# Mutating a minibinder against a DksA/TraR zinc finger protein

Let us begin with a phenylalanine. It sits among arginines on a helix of our target, a bacterial DksA/TraR C4-type zinc finger domain-containing protein. Our binder was a miniprotein of 63 residues.

The target sequence: MNVDLTHFQDRIETELMRLNESLAQATTDSGAVILDQSSVGRLSRMDAMQQQAMAQGMRERLLLDKRRLQFALARIEAGTFGQCCQCDADIGVERLEIDPSAVFCFDCMVERGKE

The starting binder: KKKKKKKKLKKKFRYFRRRFRRAAQRLFLRFLYNGDPDAINQYREFSRRFRIIARRFLEELQQ

A model of the two together, with the target as the first chain:
Amino acid sequence: MNVDLTHFQDRIETELMRLNESLAQATTDSGAVILDQSSVGRLSRMDAMQQQAMAQGMRERLLLDKRRLQFALARIEAGTFGQCCQCDADIGVERLEIDPSAVFCFDCMVERGKE
Amino acid sequence: KKKKKKKKLKKKFRYFRRRFRRAAQRLFLRFLYNGDPDAINQYREFSRRFRIIARRFLEELQQ
């Protein structure tokens, strides 16, 4: 168990606030591109469609990051933060400082990646 | 006697904890890839139940 749970909780909540702002911006960008599609010629419309697809991909990535952080908060509440979800190993403070949403230890991550 | 009872209780708790971890992994993957809000709510409920049961195990181990 990591003794700095308040530190990680505060950091995760701050990152969630930033993600929510980024998600709001990504949604706005997707909407704006739709309007341009109705007003422009064929080549400009293809560029707009590509831009909309990139914005949608970014939104999906941000949603995934948000879900990882939401689960990390639930793990802090449950008293399991920093423990691997698959085995009994600790994830390690050094790795949690880089990625507080980590749920697998290094060995389990490698094992799951080989599938 | 008392030592044997505690050993059996610790074994029972390790089994229960392993089951909780398997369920937690399943709920994590459901939430992450399917976006299922029920998964994180189920995790919170299951974790609450786990904490209650784990507290009982700890109290019994102390006496």
């Amino acid at each position: 168990m990591n003794v700095d749970l308040t530190h990680f909780q505060d950091r995760i909540e701050t990152e969630l606030m930033r993600l929510n702002e980024s998600l709001a911006q990504a949604t706005t960008d997707s909407g704006a591109v739709i309007l341009d599609q109705s007003s422009v010629g064929r080549l400009s419309r293809m560029d707009a469609m590509q831009q909309q697809a990139m914005a949608q991909g970014m939104r999906e990535r941000l949603l995934l990051d948000k879900r990882r952080l939401q689960f990390a908060l639930a793990r802090i509440e449950a008293g399991t933060f920093g423990q691997c979800c698959q085995c009994d190993a600790d994830i390690g403070v050094e790795r949690l400082e880089i990625d507080p949403s980590a749920v697998f230890c290094f060995d389990c991550m490698v094992e799951r990646g080989k599938e | 006697k008392k030592k044997k009872k505690k050993k059996k209780l610790k074994k029972k708790f390790r089994y229960f904890r392993r089951r909780f971890r398997r369920a937690a992994q399943r709920l994590f993957l459901r939430f992450l890839y399917n976006g299922d809000p029920d998964a994180i709510n189920q995790y919170r409920e299951f974790s609450r139940r786990f904490r209650i049961i784990a507290r009982r195990f700890l109290e019994e181990l102390q006496q």

Every structure and every shift in binding you will see came from computation, and none was checked by experiment. Each mutant was built on the running best and compared with it.

## 1. R44K

Scoring R44K suggested essentially unchanged binding. The starting binder could not be placed reliably on the target. In the mutant, Lys44 on the binder's second helix lay against target Ala74 and formed a salt bridge with Glu77. That brought no clear predicted gain, so Arg44 stayed.

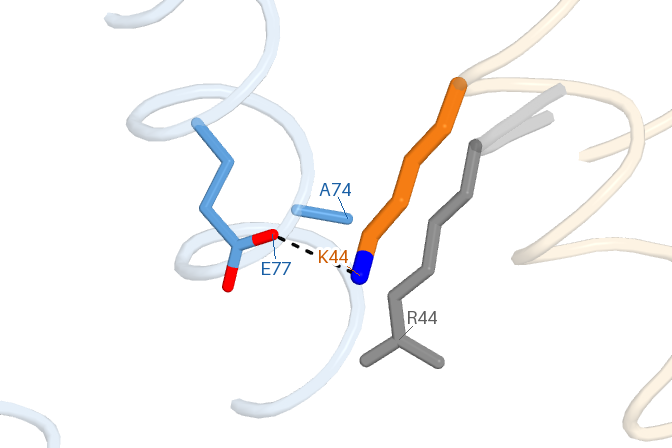
R44K near target Ala74 and Glu77, with the old side chain gray, the new one orange and target residues blue. Only one of the repeated predictions is pictured each time, with dashes for its possible hydrogen bonds; some don't hold up in repeat predictions, and the text doesn't count them.

## 2. F28D

Our calculations indicated that F28D disfavored complex formation. It replaced an aromatic ring on the first helix with a small acid, which is costly to bury. Neither version docked convincingly, so that explanation remained a guess.

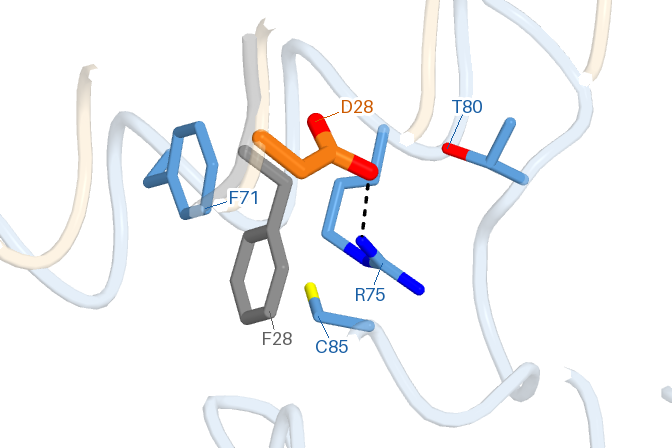
F28D near target Phe71, Arg75, Thr80 and Cys85, with the old binder overlaid on the new pose.

## 3. Q25S, F28K and Y33D

Together, Q25S, F28K and Y33D were predicted to reduce affinity. The first helix traded two aromatic rings for charges, and a glutamine for a shorter serine. The pose remained uncertain, and no single mutation could be blamed.

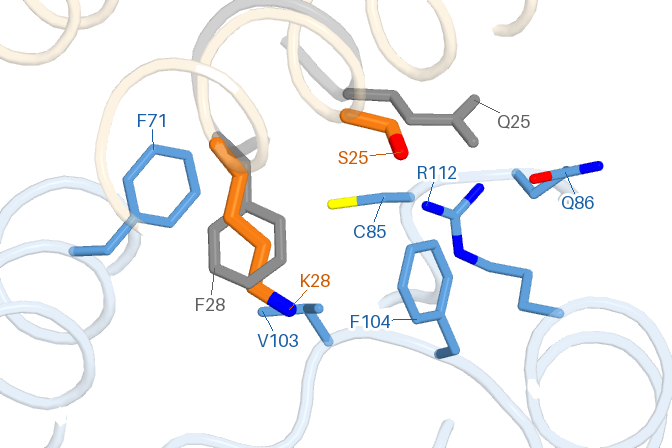
F28K and Q25S near target Phe71, Cys85, Val103 and Phe104.

## 4. Q25K, F28P and Y43F

With Q25K, F28P and Y43F, modelled affinity decreased. Proline may have disrupted the first helix, but the added charge or the missing tyrosine hydroxyl could also have mattered. There were no dependable contacts to decide among them.

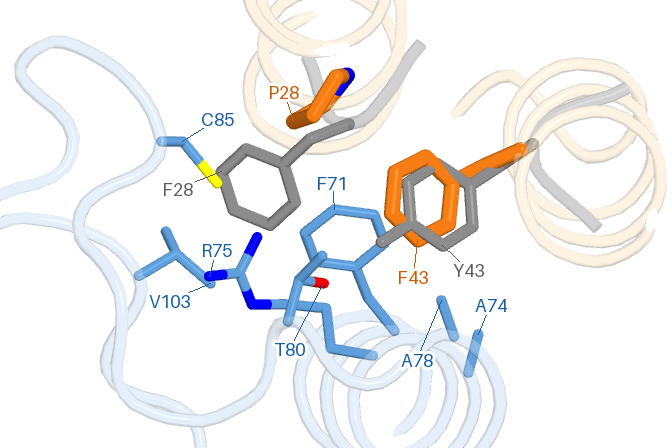
Y43F and F28P near target Phe71, Ala74, Arg75, Thr80 and Val103.

## 5. R17H

Introduced into the first helix, R17H was a predicted setback for binding. Histidine is shorter than arginine and mostly uncharged, but without a trustworthy pose we could not tie either difference to a contact.

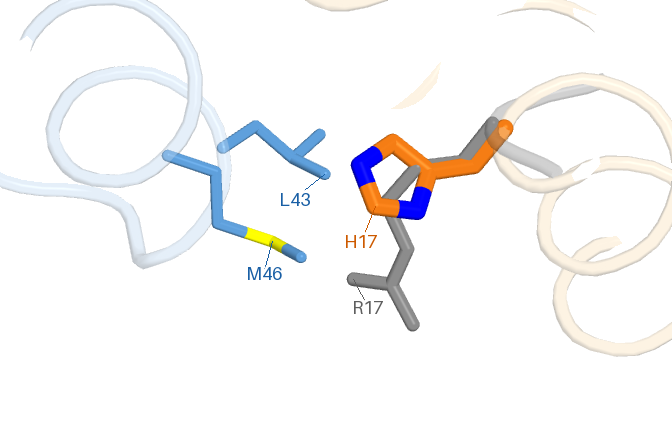
R17H near target Leu43 and Met46, with the old binder overlaid on the new pose.

## 6. R21E

R21E rendered the binder less potent in the calculations. It reversed a charge on the first helix, and the unsettled pose again left the cause open.

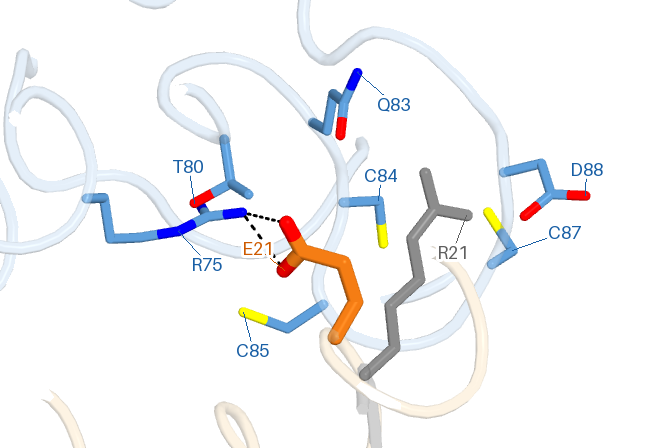
R21E near target Arg75, Cys85, Cys87 and Asp88.

## 7. Y43I

Scoring Y43I suggested poorer binding. Isoleucine removed both a ring and a hydroxyl from the second helix, though neither complex was clear enough to show what was lost. The starting sequence remained the running best.

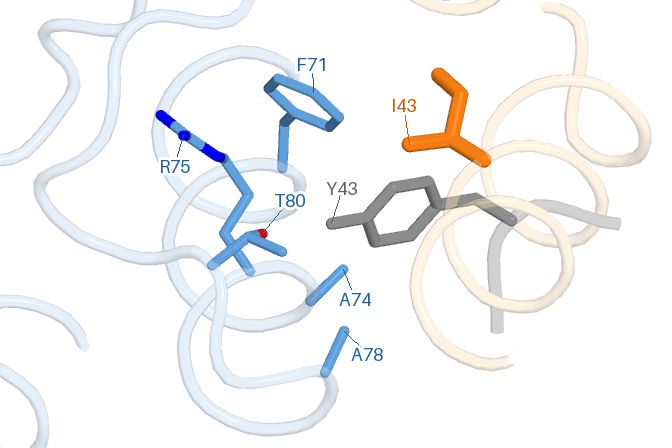
Y43I near target Phe71, Ala74, Arg75, Ala78 and Thr80.

## 8. R17K

Our calculations indicated that R17K favored complex formation, and it became the running best. The binder now had a credible pose. Yet Lys17, which preserved the positive charge, made no lasting contact with the target, so its contacts did not explain the gain.

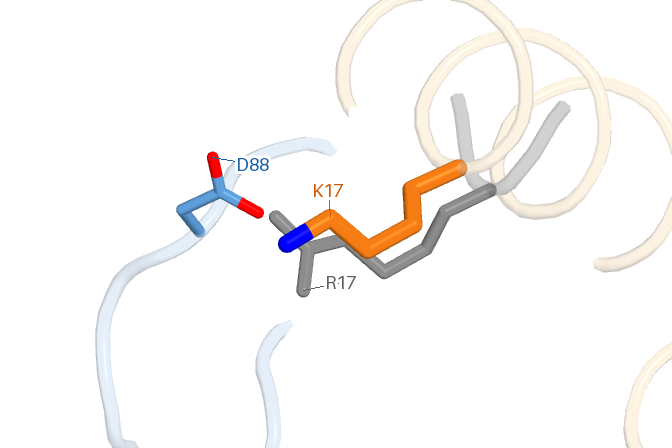
R17K near target Asp88.

## 9. Y43W

Compared with the new running best, Y43W was predicted to reduce affinity sharply. Binder Tyr43 had nestled against target Phe71, Ala74 and Arg75 while hydrogen bonding to Thr80. With tryptophan, the pose became unreliable. The site probably suited a single ring tipped with a hydroxyl, which neither tryptophan nor the earlier isoleucine supplied.

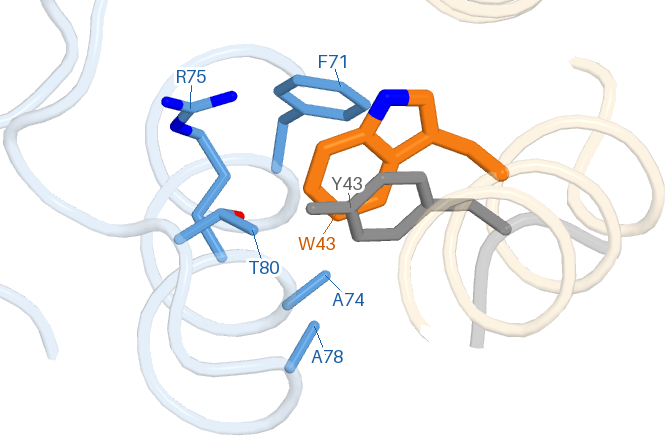
Y43W near target Phe71, Ala74, Arg75, Ala78 and Thr80.

## 10. Q25F

The Q25F mutant's computed affinity was roughly maintained. Binder Gln25 had rested on target Phe104, and the new ring reached Arg112 as well. Touching more of the target did not evidently help, and the mutation was set aside.

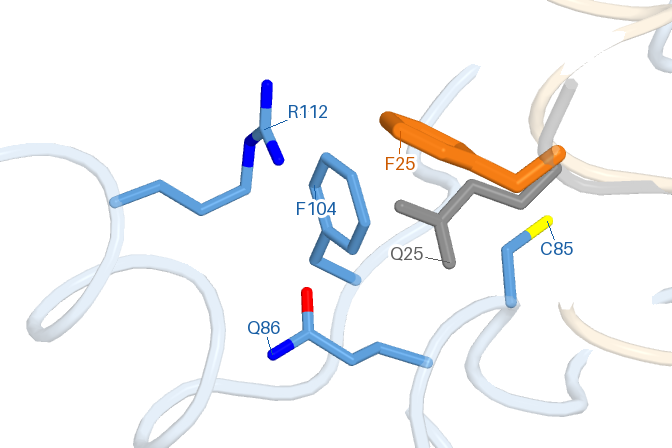
Q25F near target Cys85, Gln86, Phe104 and Arg112.

## 11. R21N, Q25I and F28M

Introduced together, R21N, Q25I and F28M were a large predicted improvement for binding, and all three were carried forward.

Binder Arg21 had lain against target Cys85 and Cys87, hydrogen bonding to the Cys87 backbone and forming a salt bridge with Asp88. The shorter Asn21 stayed on Cys85 and hydrogen bonded to the Gln86 backbone and to Asp88. One turn along, Ile25 kept the contact with target Phe104 and added Cys85 and Gln86. Met28 met the same target residues as the phenylalanine before it: Phe71, Val103 and Phe104. Meanwhile, binder Leu32 shifted from target Leu64 to Arg67.

The first helix may have fitted the target's loops more snugly, but we could not divide the credit among the mutations.

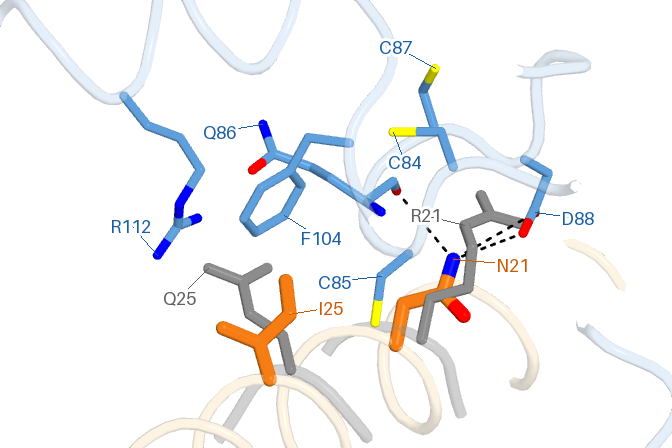
R21N and Q25I near target Cys85, Gln86, Cys87, Asp88 and Phe104.

## 12. M28L

M28L rendered the binder far less potent in the model. Met28 had lain against target Phe71, Val103 and Phe104, whereas the leucine mutant could not be placed with confidence. Leucine is hydrophobic too, so shape probably mattered: it branches early and lacks the reach of methionine or phenylalanine.

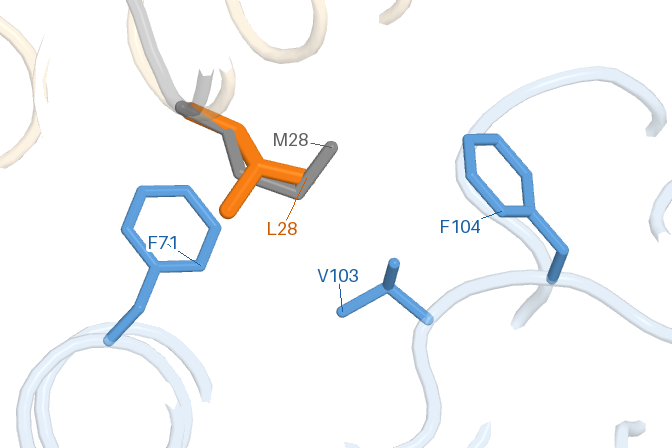
M28L near target Phe71, Val103 and Phe104.

## 13. R51V

Scoring R51V suggested weaker binding. Arg51, on the binder's second helix, had hydrogen bonded to the backbone of target Glu77. Valine only grazed Ala78, and its inability to make a side-chain hydrogen bond plausibly explained the loss.

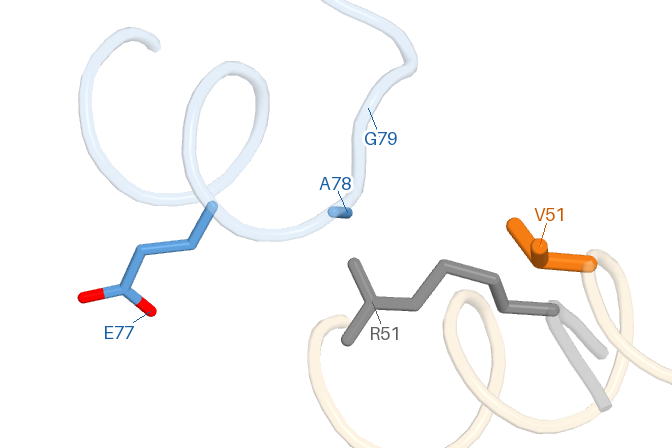
R51V near target Glu77, Ala78 and Gly79.

## 14. M28A

Our calculations indicated that M28A strongly disfavored complex formation. Once more, a well-defined pose disappeared. A lone methyl group presumably left the space beside target Phe71, Val103 and Phe104 unfilled, consistent with a need for reach.

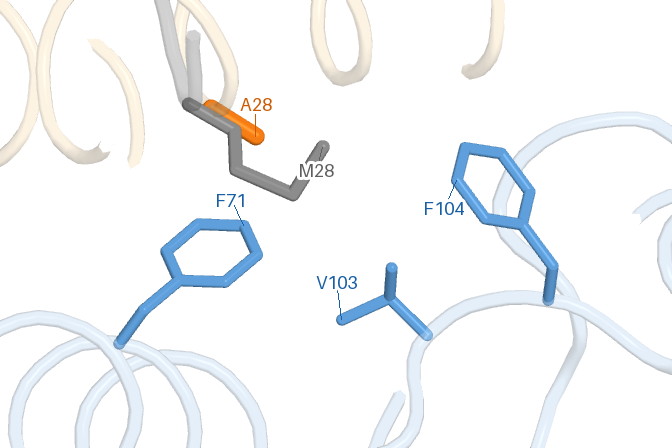
M28A near target Phe71, Val103 and Phe104.

## 15. R51N

R51N was predicted to enhance affinity, and it joined the running best. Where arginine had hydrogen bonded to the backbone of target Glu77, Asn51 bonded to that of Ala78, at the end of the target's helix. A short amide may have offered the polar link that valine lacked, with less flexibility to give up than arginine.

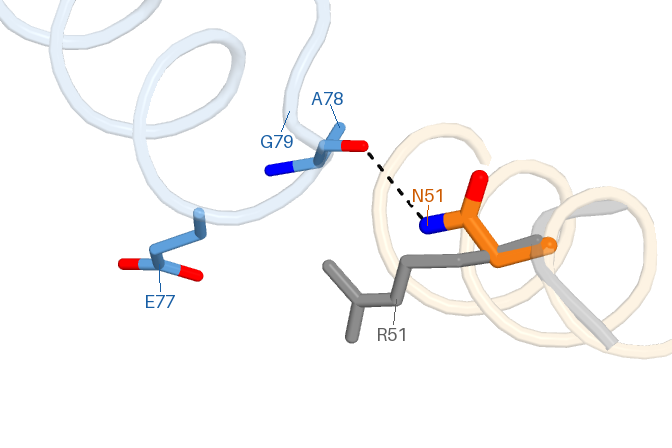
R51N near target Glu77, Ala78 and Gly79.

## 16. F31E

The F31E mutant's predicted affinity fell steeply. Phe31, on the binder's first helix, had covered target Arg67, Gln70 and Phe71, with a backbone hydrogen bond to Arg67. You might expect an acid to suit that arginine, but the pose became doubtful. The ring's broad nonpolar face was probably worth more than an opposite charge.

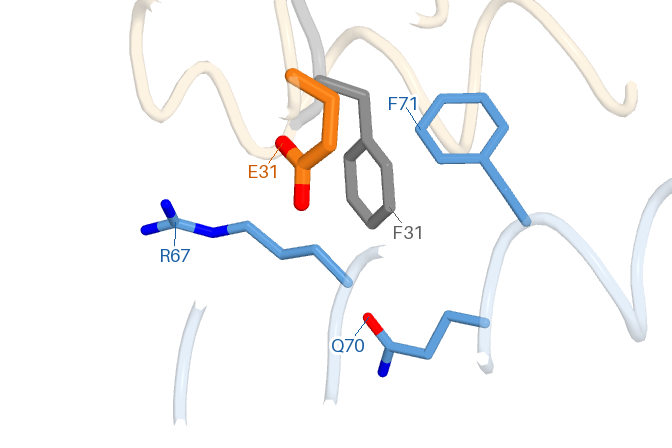
F31E near target Arg67, Gln70 and Phe71.

## 17. F20A

Introduced into the first helix, F20A was about neutral for predicted binding. Neither side chain touched the target consistently, which may explain the tolerance, although the backbone hydrogen bond from binder Phe31 to target Arg67 was lost. Phe20 stayed.

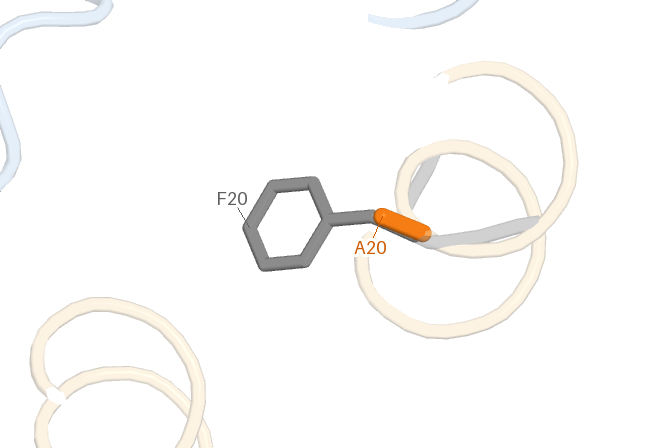
F20A, with no target residue close enough to draw.

## What the target wanted

The best design overall carried R17K, R21N, Q25I, F28M and R51N. It had a confidently modelled interface and was predicted to bind far better than the start.

The final binder: KKKKKKKKLKKKFRYFKRRFNRAAIRLMLRFLYNGDPDAINQYREFSRRFNIIARRFLEELQQ

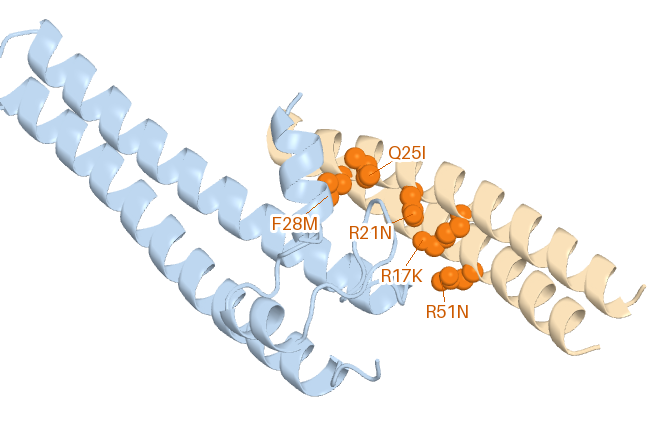
The final complex, with the target pale blue, the binder pale orange and side chains changed from the start as orange spheres.

So we return to our phenylalanine, target Phe71. The predictions favored surrounding it with three binder side chains: a long hydrophobic methionine at 28, an aromatic ring at 31, and a tyrosine at 43 whose hydroxyl could bond to target Thr80. Beside them, binder Ile25 covered target Cys85, Gln86 and Phe104, though it was never tested alone.

At the edges, the models favored polar partners. Binder Asn51 bonded to the target's Ala78 backbone and Asn21 to its Gln86 backbone and Asp88. In the final complex, binder Lys17 also formed a salt bridge with target Asp88, as did binder Arg44 with target Glu77.

The predictions argued most strongly against leucine or alanine at binder position 28, glutamate at 31 and tryptophan at 43. They also disfavored aspartate at 28, isoleucine at 43, histidine at 17, glutamate at 21 and valine at 51. In short, they favored a closely fitted hydrophobic center bordered by hydrogen bonds and complementary charges.